Minibinder design against a tail assembly chaperone

Target, a tail assembly chaperone: MSNPEADELAQQLVTQATSEGRTVLVVGKGAHCTDLFDRIVAIDELPQRRSRSRRYIQYANGAEIHFRPATPDVARGFLSCDTLCILAPITEAARASAEPTLSNTDEPMILSTFAYAPEEED

Starting binder: QRVVPERQDEPDEVVQITLYEGAAGGLFLRAQARIRTGAPGEPRRRRVYAVSREVEEAAIERTAEELDRFVEERLPEIAAQ

The two are predicted to dock like this:
Amino acid sequence: MSNPEADELAQQLVTQATSEGRTVLVVGKGAHCTDLFDRIVAIDELPQRRSRSRRYIQYANGAEIHFRPATPDVARGFLSCDTLCILAPITEAARASAEPTLSNTDEPMILSTFAYAPEEED
Amino acid sequence: QRVVPERQDEPDEVVQITLYEGAAGGLFLRAQARIRTGAPGEPRRRRVYAVSREVEEAAIERTAEELDRFVEERLPEIAAQ
Repeated sequence: MSNPEADELAQQLVTQATSEGRTVLVVGKGAHCTDLFDRIVAIDELPQRRSRSRRYIQYANGAEIHFRPATPDVARGFLSCDTLCILAPITEAARASAEPTLSNTDEPMILSTFAYAPEEED
Repeated sequence: QRVVPERQDEPDEVVQITLYEGAAGGLFLRAQARIRTGAPGEPRRRRVYAVSREVEEAAIERTAEELDRFVEERLPEIAAQ
């Protein structure tokens, strides 16, 4: 994935949260989650609460973007999301554990990347 | 018990390709499909599966074919939950 692709993904998630009121769960390698978090914060001009240490961003409309490492227990303690954003590649076990977080929403979406690797370019 | 089912006459697992301009500029292709998922014995639900890639104008057709294949290859795995 190029840096413009990662920036566009960040913009799509902000738009879903702020304009559509969708809560998002981002699942991927820890470094990839951190990279996307930083891109989202860089474009956000709306009042929000954010915590890099707690891996979430909250917007004024109550929508949230959460970031969790892609492990088999990724959904532990997580209520629900409207969009599951997958920073590919992840294991099948992590995917299967994360997908039930979409069970309590009217318009569930899985938004995946081809391969999240924005820092491979010099 | 009240469940509002999706229309069954809409095709599932048909990949739609959309060309669009990104918020900060640039051209992107989105490949998107609706997928029926669900545990055995439970009502199946439709989910949207989507992936996007940046594209240069000269590569639109080739990239659209790559995205279509990428999504099509993954539909059975996602649907087989």

All structures, and the effect of every substitution, are inferred from computational predictions rather than measured.

Round 1. The starting binder, which serves as the baseline, receives Y20N and F28K. Its Y20, on strand 1, hydrogen-bonds to target Q12, and its F28, on strand 2, rests against target E5 and E8. Should the binder carry both, its affinity is predicted to fall. The variant has no reliable placement on the target. Losing two aromatic rings beside a target helix may be the cause, but the effects cannot be separated.

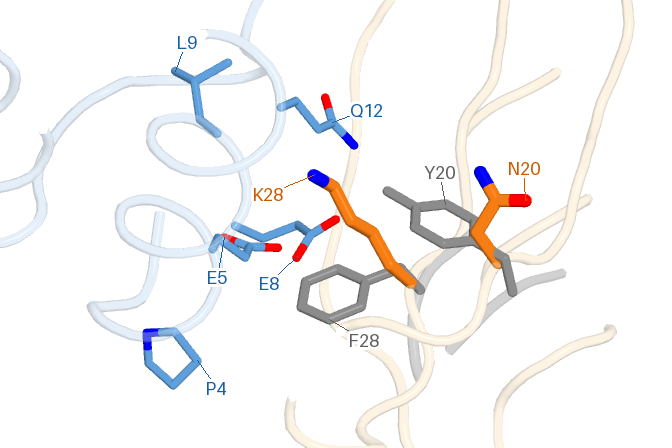
Y20N and F28K overlaid on the baseline pose near target E5, E8 and Q12, with old side chains gray, new ones orange and target residues blue. Here and below, any dashes link polar atoms that lie close in one sampled model; only those that persist from model to model count as bonds in the text.

Round 2. F28V alone replaces the binder ring that lies against target E5 and E8. It probably impairs binding, and the baseline stays. No dependable complex emerges. Valine is nonpolar and suits a strand, but may be too short to reach the carbon stems of these glutamates.

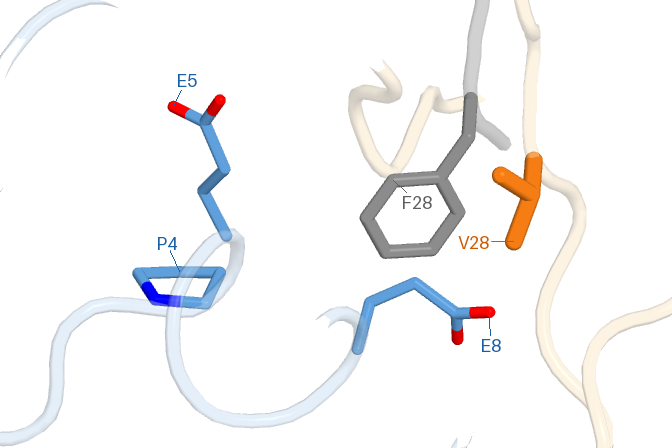
F28V beside target P4, E5 and E8.

Round 3. R46K changes a binder residue on strand 3 that only grazes target P108. This variant is predicted to bind about the same, and is not kept. Lysine is just as marginal a contact, so exchanging one positive side chain for another likely changes little here.

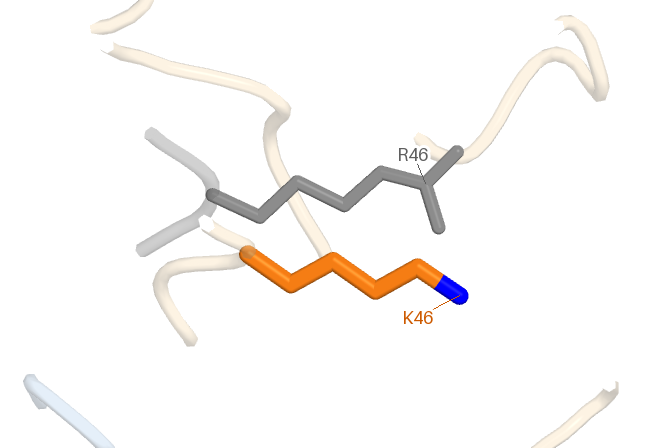
R46K, with no target residue close enough to be drawn.

Round 4. F70L alters the binder's helix 1, where the phenylalanine packs against target F114. Owing to this substitution, the modelled complex weakens, and the baseline is unchanged. The binder's position becomes uncertain. Leucine keeps the hydrophobic character but lacks the broad ring that may be needed to meet the target's aromatic side chain.

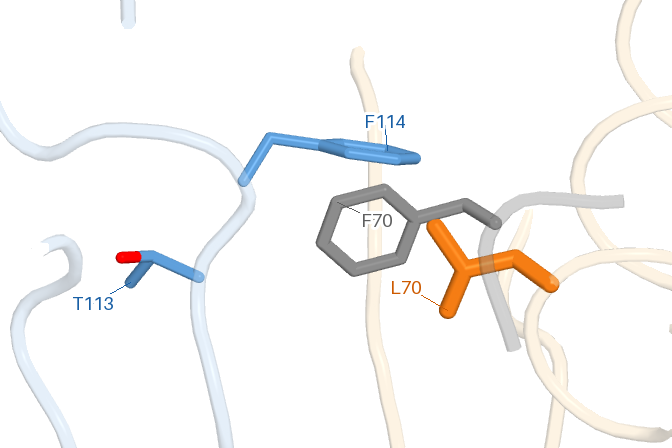
F70L beside target T113 and F114.

Round 5. Y49F is combined with F70L. Binder Y49, on strand 3, lies against target I110 and S112, while binder F70 meets target F114. Should the binder carry this pair, its affinity is expected to drop, so neither is kept. No trustworthy arrangement is found. F70L is already unfavorable alone, which leaves the effect of removing the tyrosine hydroxyl unknown.

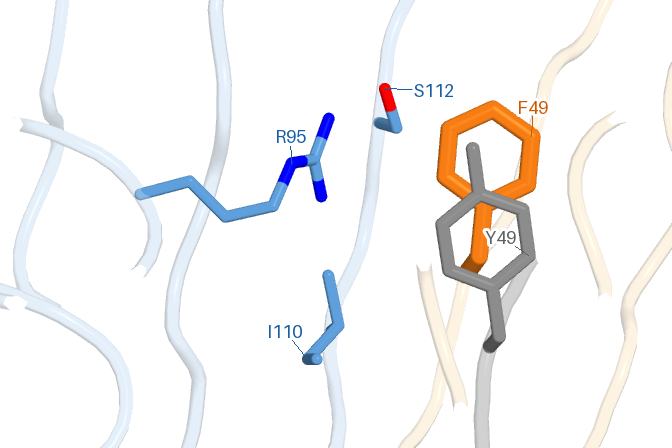
Y49F overlaid on the baseline pose near target R95, I110 and S112.

Round 6. F70I puts a beta-branched side chain in place of the binder ring touching target F114. It probably weakens binding and is set aside. Again the binder cannot be placed with confidence. With both leucine and isoleucine falling short, hydrophobicity alone seems insufficient, and the ring's size or flat shape likely matters.

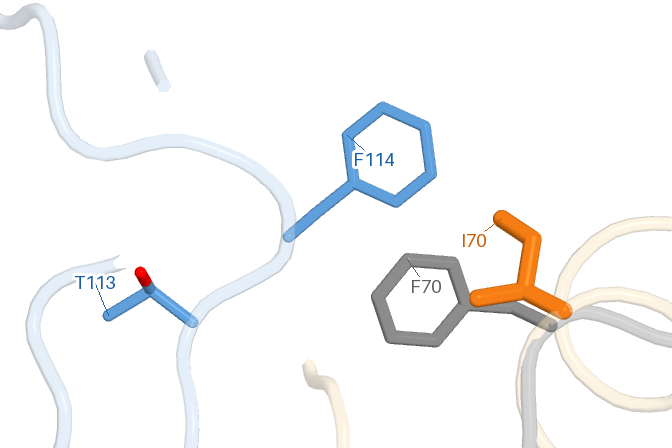
F70I overlaid on the baseline pose near target T113 and F114.

Round 7. R47K and V51E both alter the binder's strand 3. Its R47 forms a salt bridge with target E99 and touches target L102 and P108, while its V51 sits against target S112 and T113. This variant is predicted to bind worse and is dropped. Its contacts cannot be read reliably. A charge in the valine's packing site could be costly, though the shorter lysine could also contribute.

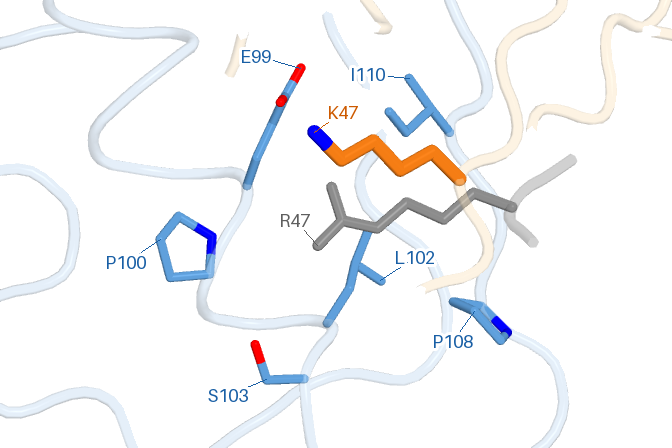
R47K overlaid on the baseline pose near target E99, L102 and P108.

Round 8. F28H swaps the binder phenylalanine facing target E5 and E8 for a smaller, polar ring. As a result, the complex is predicted to weaken, and the baseline stands. The model settles on no convincing geometry. Taken with F28V, this suggests that the position needs both reach and a nonpolar surface.

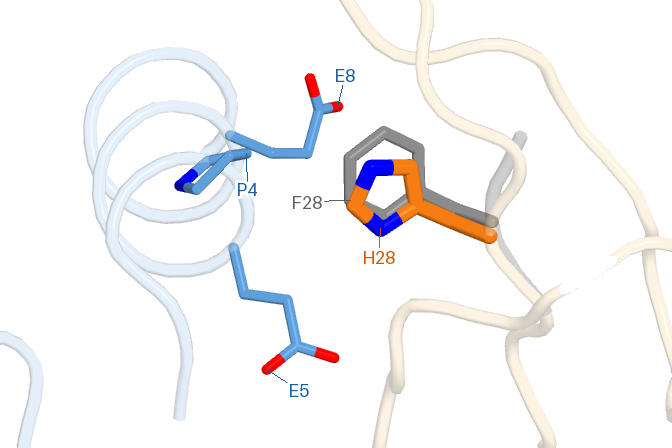
F28H beside target P4, E5 and E8.

Round 9. S52I enlarges a serine on binder strand 3 that barely reaches target Q12 and S112. Should the binder carry it, predicted affinity rises sharply, and this becomes the baseline. The isoleucine packs against target L9, and its backbone hydrogen-bonds to that of target S112, extending the strand pairing made by binder V48 and A50. Elsewhere, binder F28 reaches target P4, binder R34 and V48 engage target E107, and binder Y49 loses contact with target S112. Isoleucine likely fills a hydrophobic gap while its preference for strands steadies the pairing.

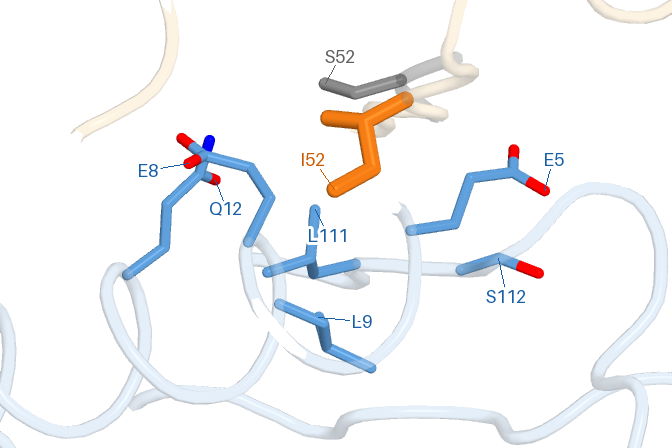
S52I among target L9, Q12, L111 and S112.

Round 10. R30H changes a residue on binder strand 2 that only brushes target Q12, M109 and L111. It probably impairs binding and is not adopted. Histidine makes no lasting target contact. Binder R34 and V48 lose target E107 and binder R47 loses target L102, although binder Y20 and E77 gain polar links to target E8 and R95, respectively. The arginine may support its neighbors indirectly, as its own contacts do not explain the result.

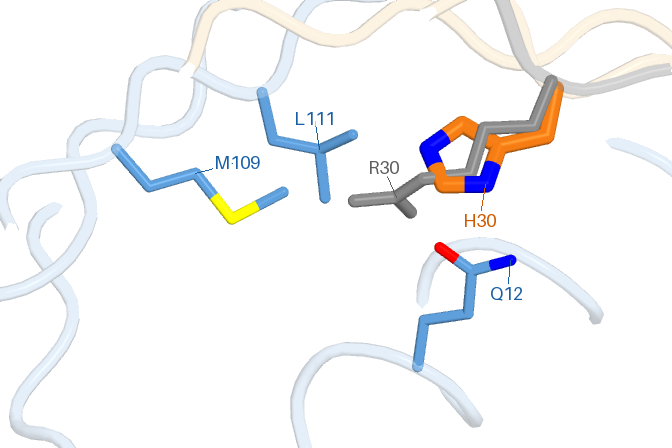
R30H near target Q12, M109 and L111.

Round 11. I52V removes one carbon from the binder residue that packs on target L9 and pairs with the backbone of target S112. The valine variant is expected to bind worse, so isoleucine stays. Both interactions fade, leaving only glancing contacts, and the links to target E107 also go, though binder R47 gains target E99 and I110. Since valine also favors strands, isoleucine's extra reach appears to be important.

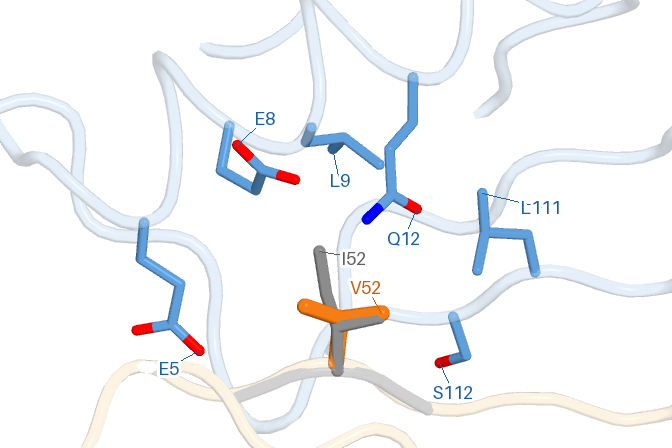
I52V among target L9, Q12, L111 and S112.

Round 12. R34N replaces the arginine on binder strand 2 that forms a salt bridge with target E107. With this substitution, the modelled complex stays about as strong as before, and the baseline is retained. Asparagine has no steady partner, while binder R47 and R53 gain salt bridges with target E99 and E5, respectively. The original bridge is apparently either dispensable or offset by these.

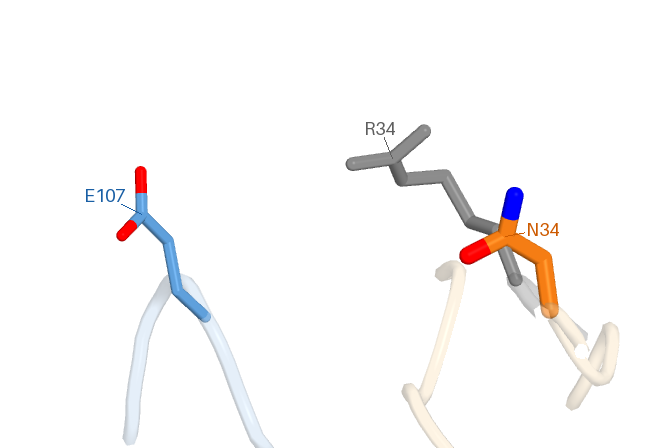
R34N near target E107.

Round 13. F28M puts a flexible side chain where the binder's ring now touches target P4, E5 and E8. Should the binder carry methionine, its affinity is predicted to rise, and this becomes the baseline. Methionine keeps the packing on target E5 and E8. Binder Y20 gains a hydrogen bond to target E8, and binder R53 and E77 form salt bridges with target E5 and R95, respectively. Unlike valine or histidine, methionine is both long and nonpolar, and its flexibility may let neighboring residues settle better.

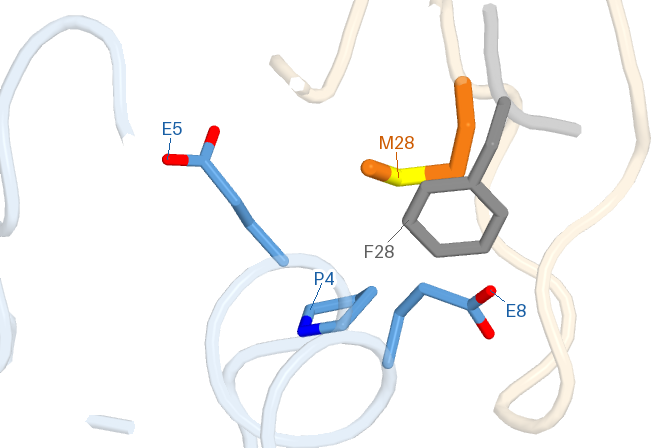
F28M beside target P4, E5 and E8.

Round 14. E54A trims a residue on binder strand 3 that lies against target P4 and E5 and hydrogen-bonds to the latter through its backbone. It probably makes no real difference to binding and is not carried forward. Alanine keeps both interactions with target E5, though the packing on target P4 goes and binder Y20 loses its bond to target E8. The backbone seems to matter more here than the side chain.

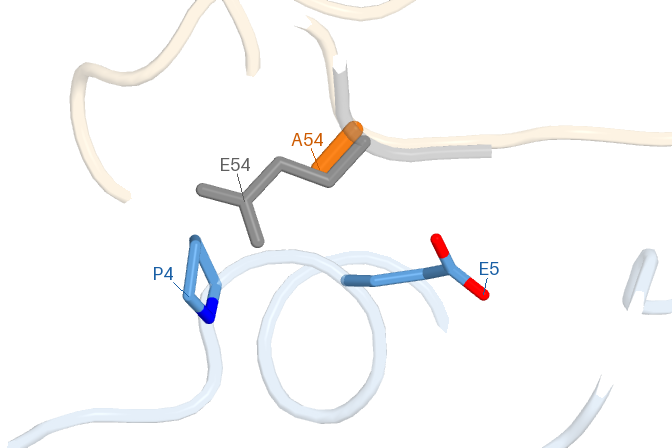
E54A beside target P4 and E5.

Round 15. A23P alters a binder loop residue that touches target Q11 and uses its backbone to hydrogen-bond to target E8. This variant is predicted to bind far worse and is discarded. Proline rests on target D7 and E8 without that bond. The bonds from binder Y20 to target E8 and from the binder E54 backbone to target E5 also disappear. Proline has no amide hydrogen to donate, which likely removes an anchor and disturbs its surroundings.

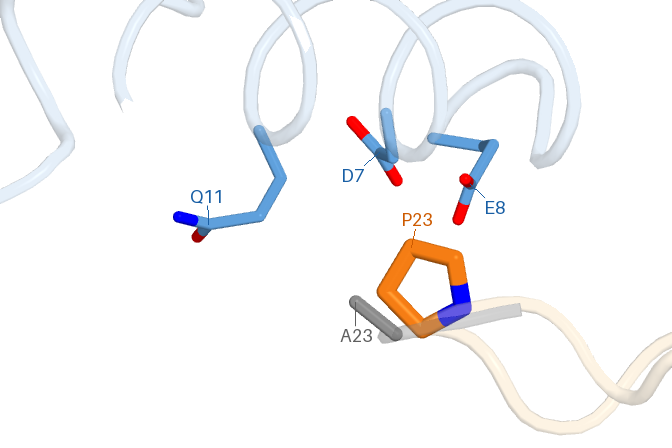
A23P beside target D7, E8 and Q11.

Round 16. Y20F comes with R47A. Binder Y20 hydrogen-bonds to target E8 and Q12 and packs on the former, while binder R47 leans on target L102. Owing to the pair, the computed complex weakens, and the baseline holds. Phenylalanine keeps the packing but neither hydrogen bond, and alanine touches target P108. Binder R45 gains bonds to the backbone of target L102 and T105, while the salt bridge to target E107 is lost. The missing hydroxyl is a plausible cause, but neither substitution is tested alone.

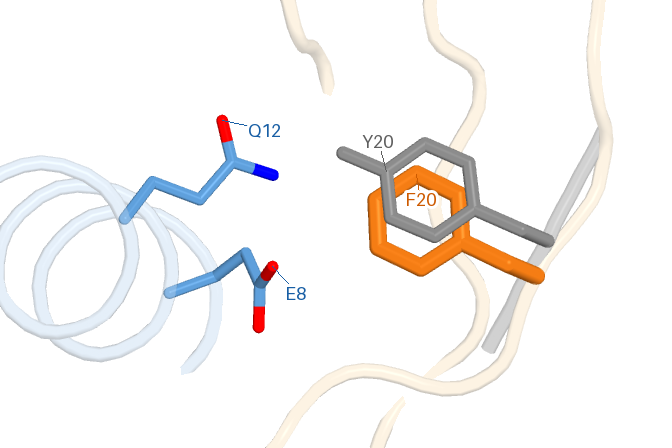
Y20F beside target E8 and Q12.

Round 17. A24L is paired with I52N. Binder A24, in a loop, skims target P4 and D7, while binder I52 contacts target L9 and the backbone of target S112. Should the binder carry both, its affinity is expected to fall steeply, so neither is kept. No credible bound arrangement results. A polar asparagine facing target L9 would fit the poorer showing of serine at this position, although the bulkier loop residue may share the blame.

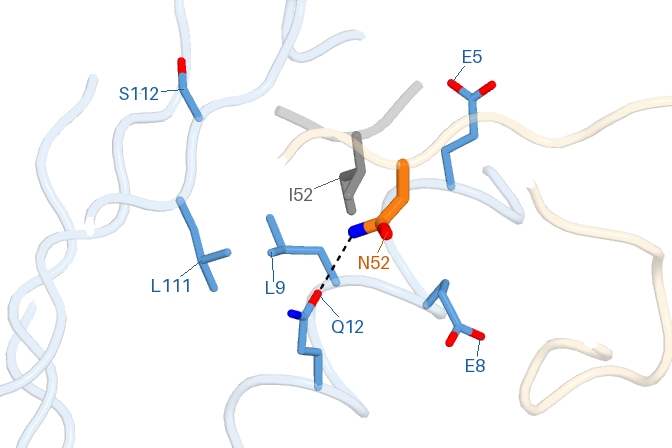
I52N among target L9, Q12, L111 and S112.

Round 18. M28P replaces the methionine on binder strand 2 that lies against target E5 and E8. It probably impairs binding severely, and methionine stays. The prediction gives no clear docking position. Proline lacks methionine's reach and disrupts sheet hydrogen bonding, so it may damage the binder's fold as well as the contact.

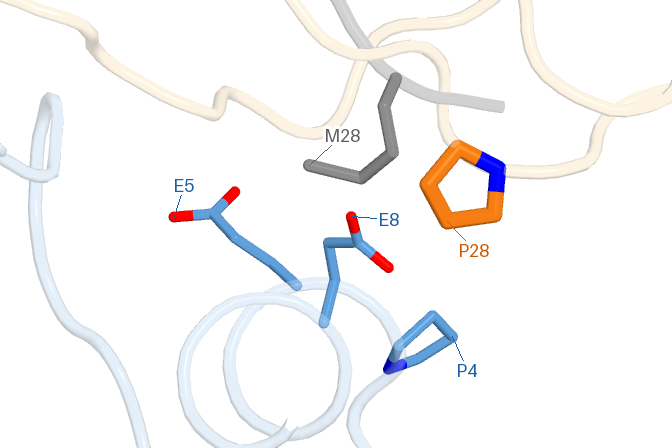
M28P overlaid on the baseline pose near target P4, E5 and E8.

Round 19. E10S accompanies R47L. Binder E10 sits in a loop with no persistent target contact, and binder R47 touches target L102. This variant is predicted to bind better and becomes the baseline. The serine likewise finds no steady partner, while leucine packs against target P108 and I110. Binder R45 gains bonds to the backbone of target L102 and T105, although binder Y20 loses its bond to target E8 and binder R34 its bridge to target E107. Leucine's fit to a nonpolar patch is the likelier explanation, but a contribution from E10S cannot be excluded.

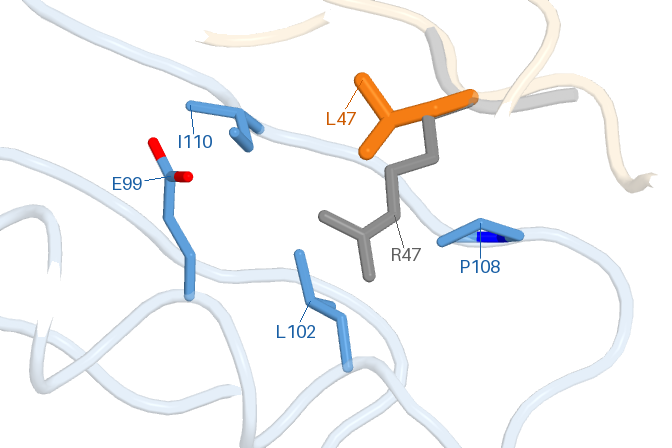
R47L among target E99, L102, P108 and I110.

The best design overall carries E10S, F28M, R47L and S52I. Its interface is modelled with confidence, and it is predicted to bind far better than the starting binder.

Final binder: QRVVPERQDSPDEVVQITLYEGAAGGLMLRAQARIRTGAPGEPRRRLVYAVIREVEEAAIERTAEELDRFVEERLPEIAAQ

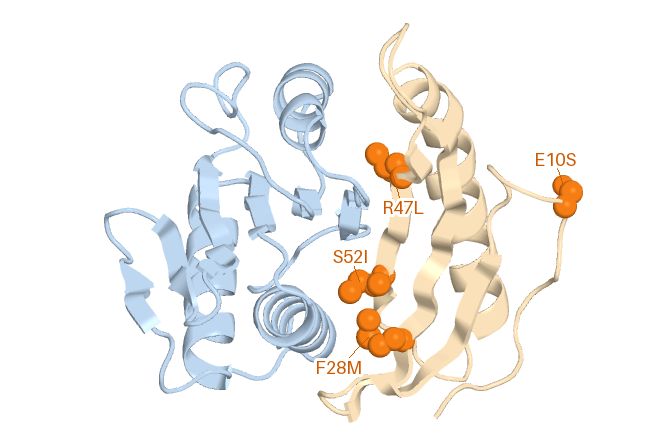
The whole final complex, with the target pale blue, the binder pale orange and the side chains that differ from the start as orange spheres.

The predictions favor a binder that pairs with the target's strand and also covers the neighboring helix. Binder V48, A50 and I52 supply backbone hydrogen bonds to target P108, I110 and S112. Binder position 52 does best with a hydrophobic side chain long enough to reach target L9. Leucine appears to suit binder position 47, against target P108 and I110, and phenylalanine is preferred at binder position 70, against target F114.

Along the target helix, the predictions favor a long, nonpolar side chain at binder position 28, with methionine the best tried, and a free backbone amide at binder position 23 for target E8. The hydroxyl of binder Y20, which bonds to target Q12, is probably worth keeping, as is binder R30, for less clear reasons. Binder positions 34, 46 and 54 tolerate the substitutions tried. The changes to avoid are proline at binder positions 23 and 28, short or polar side chains at 28 and 52, and leucine or isoleucine in place of the ring at 70.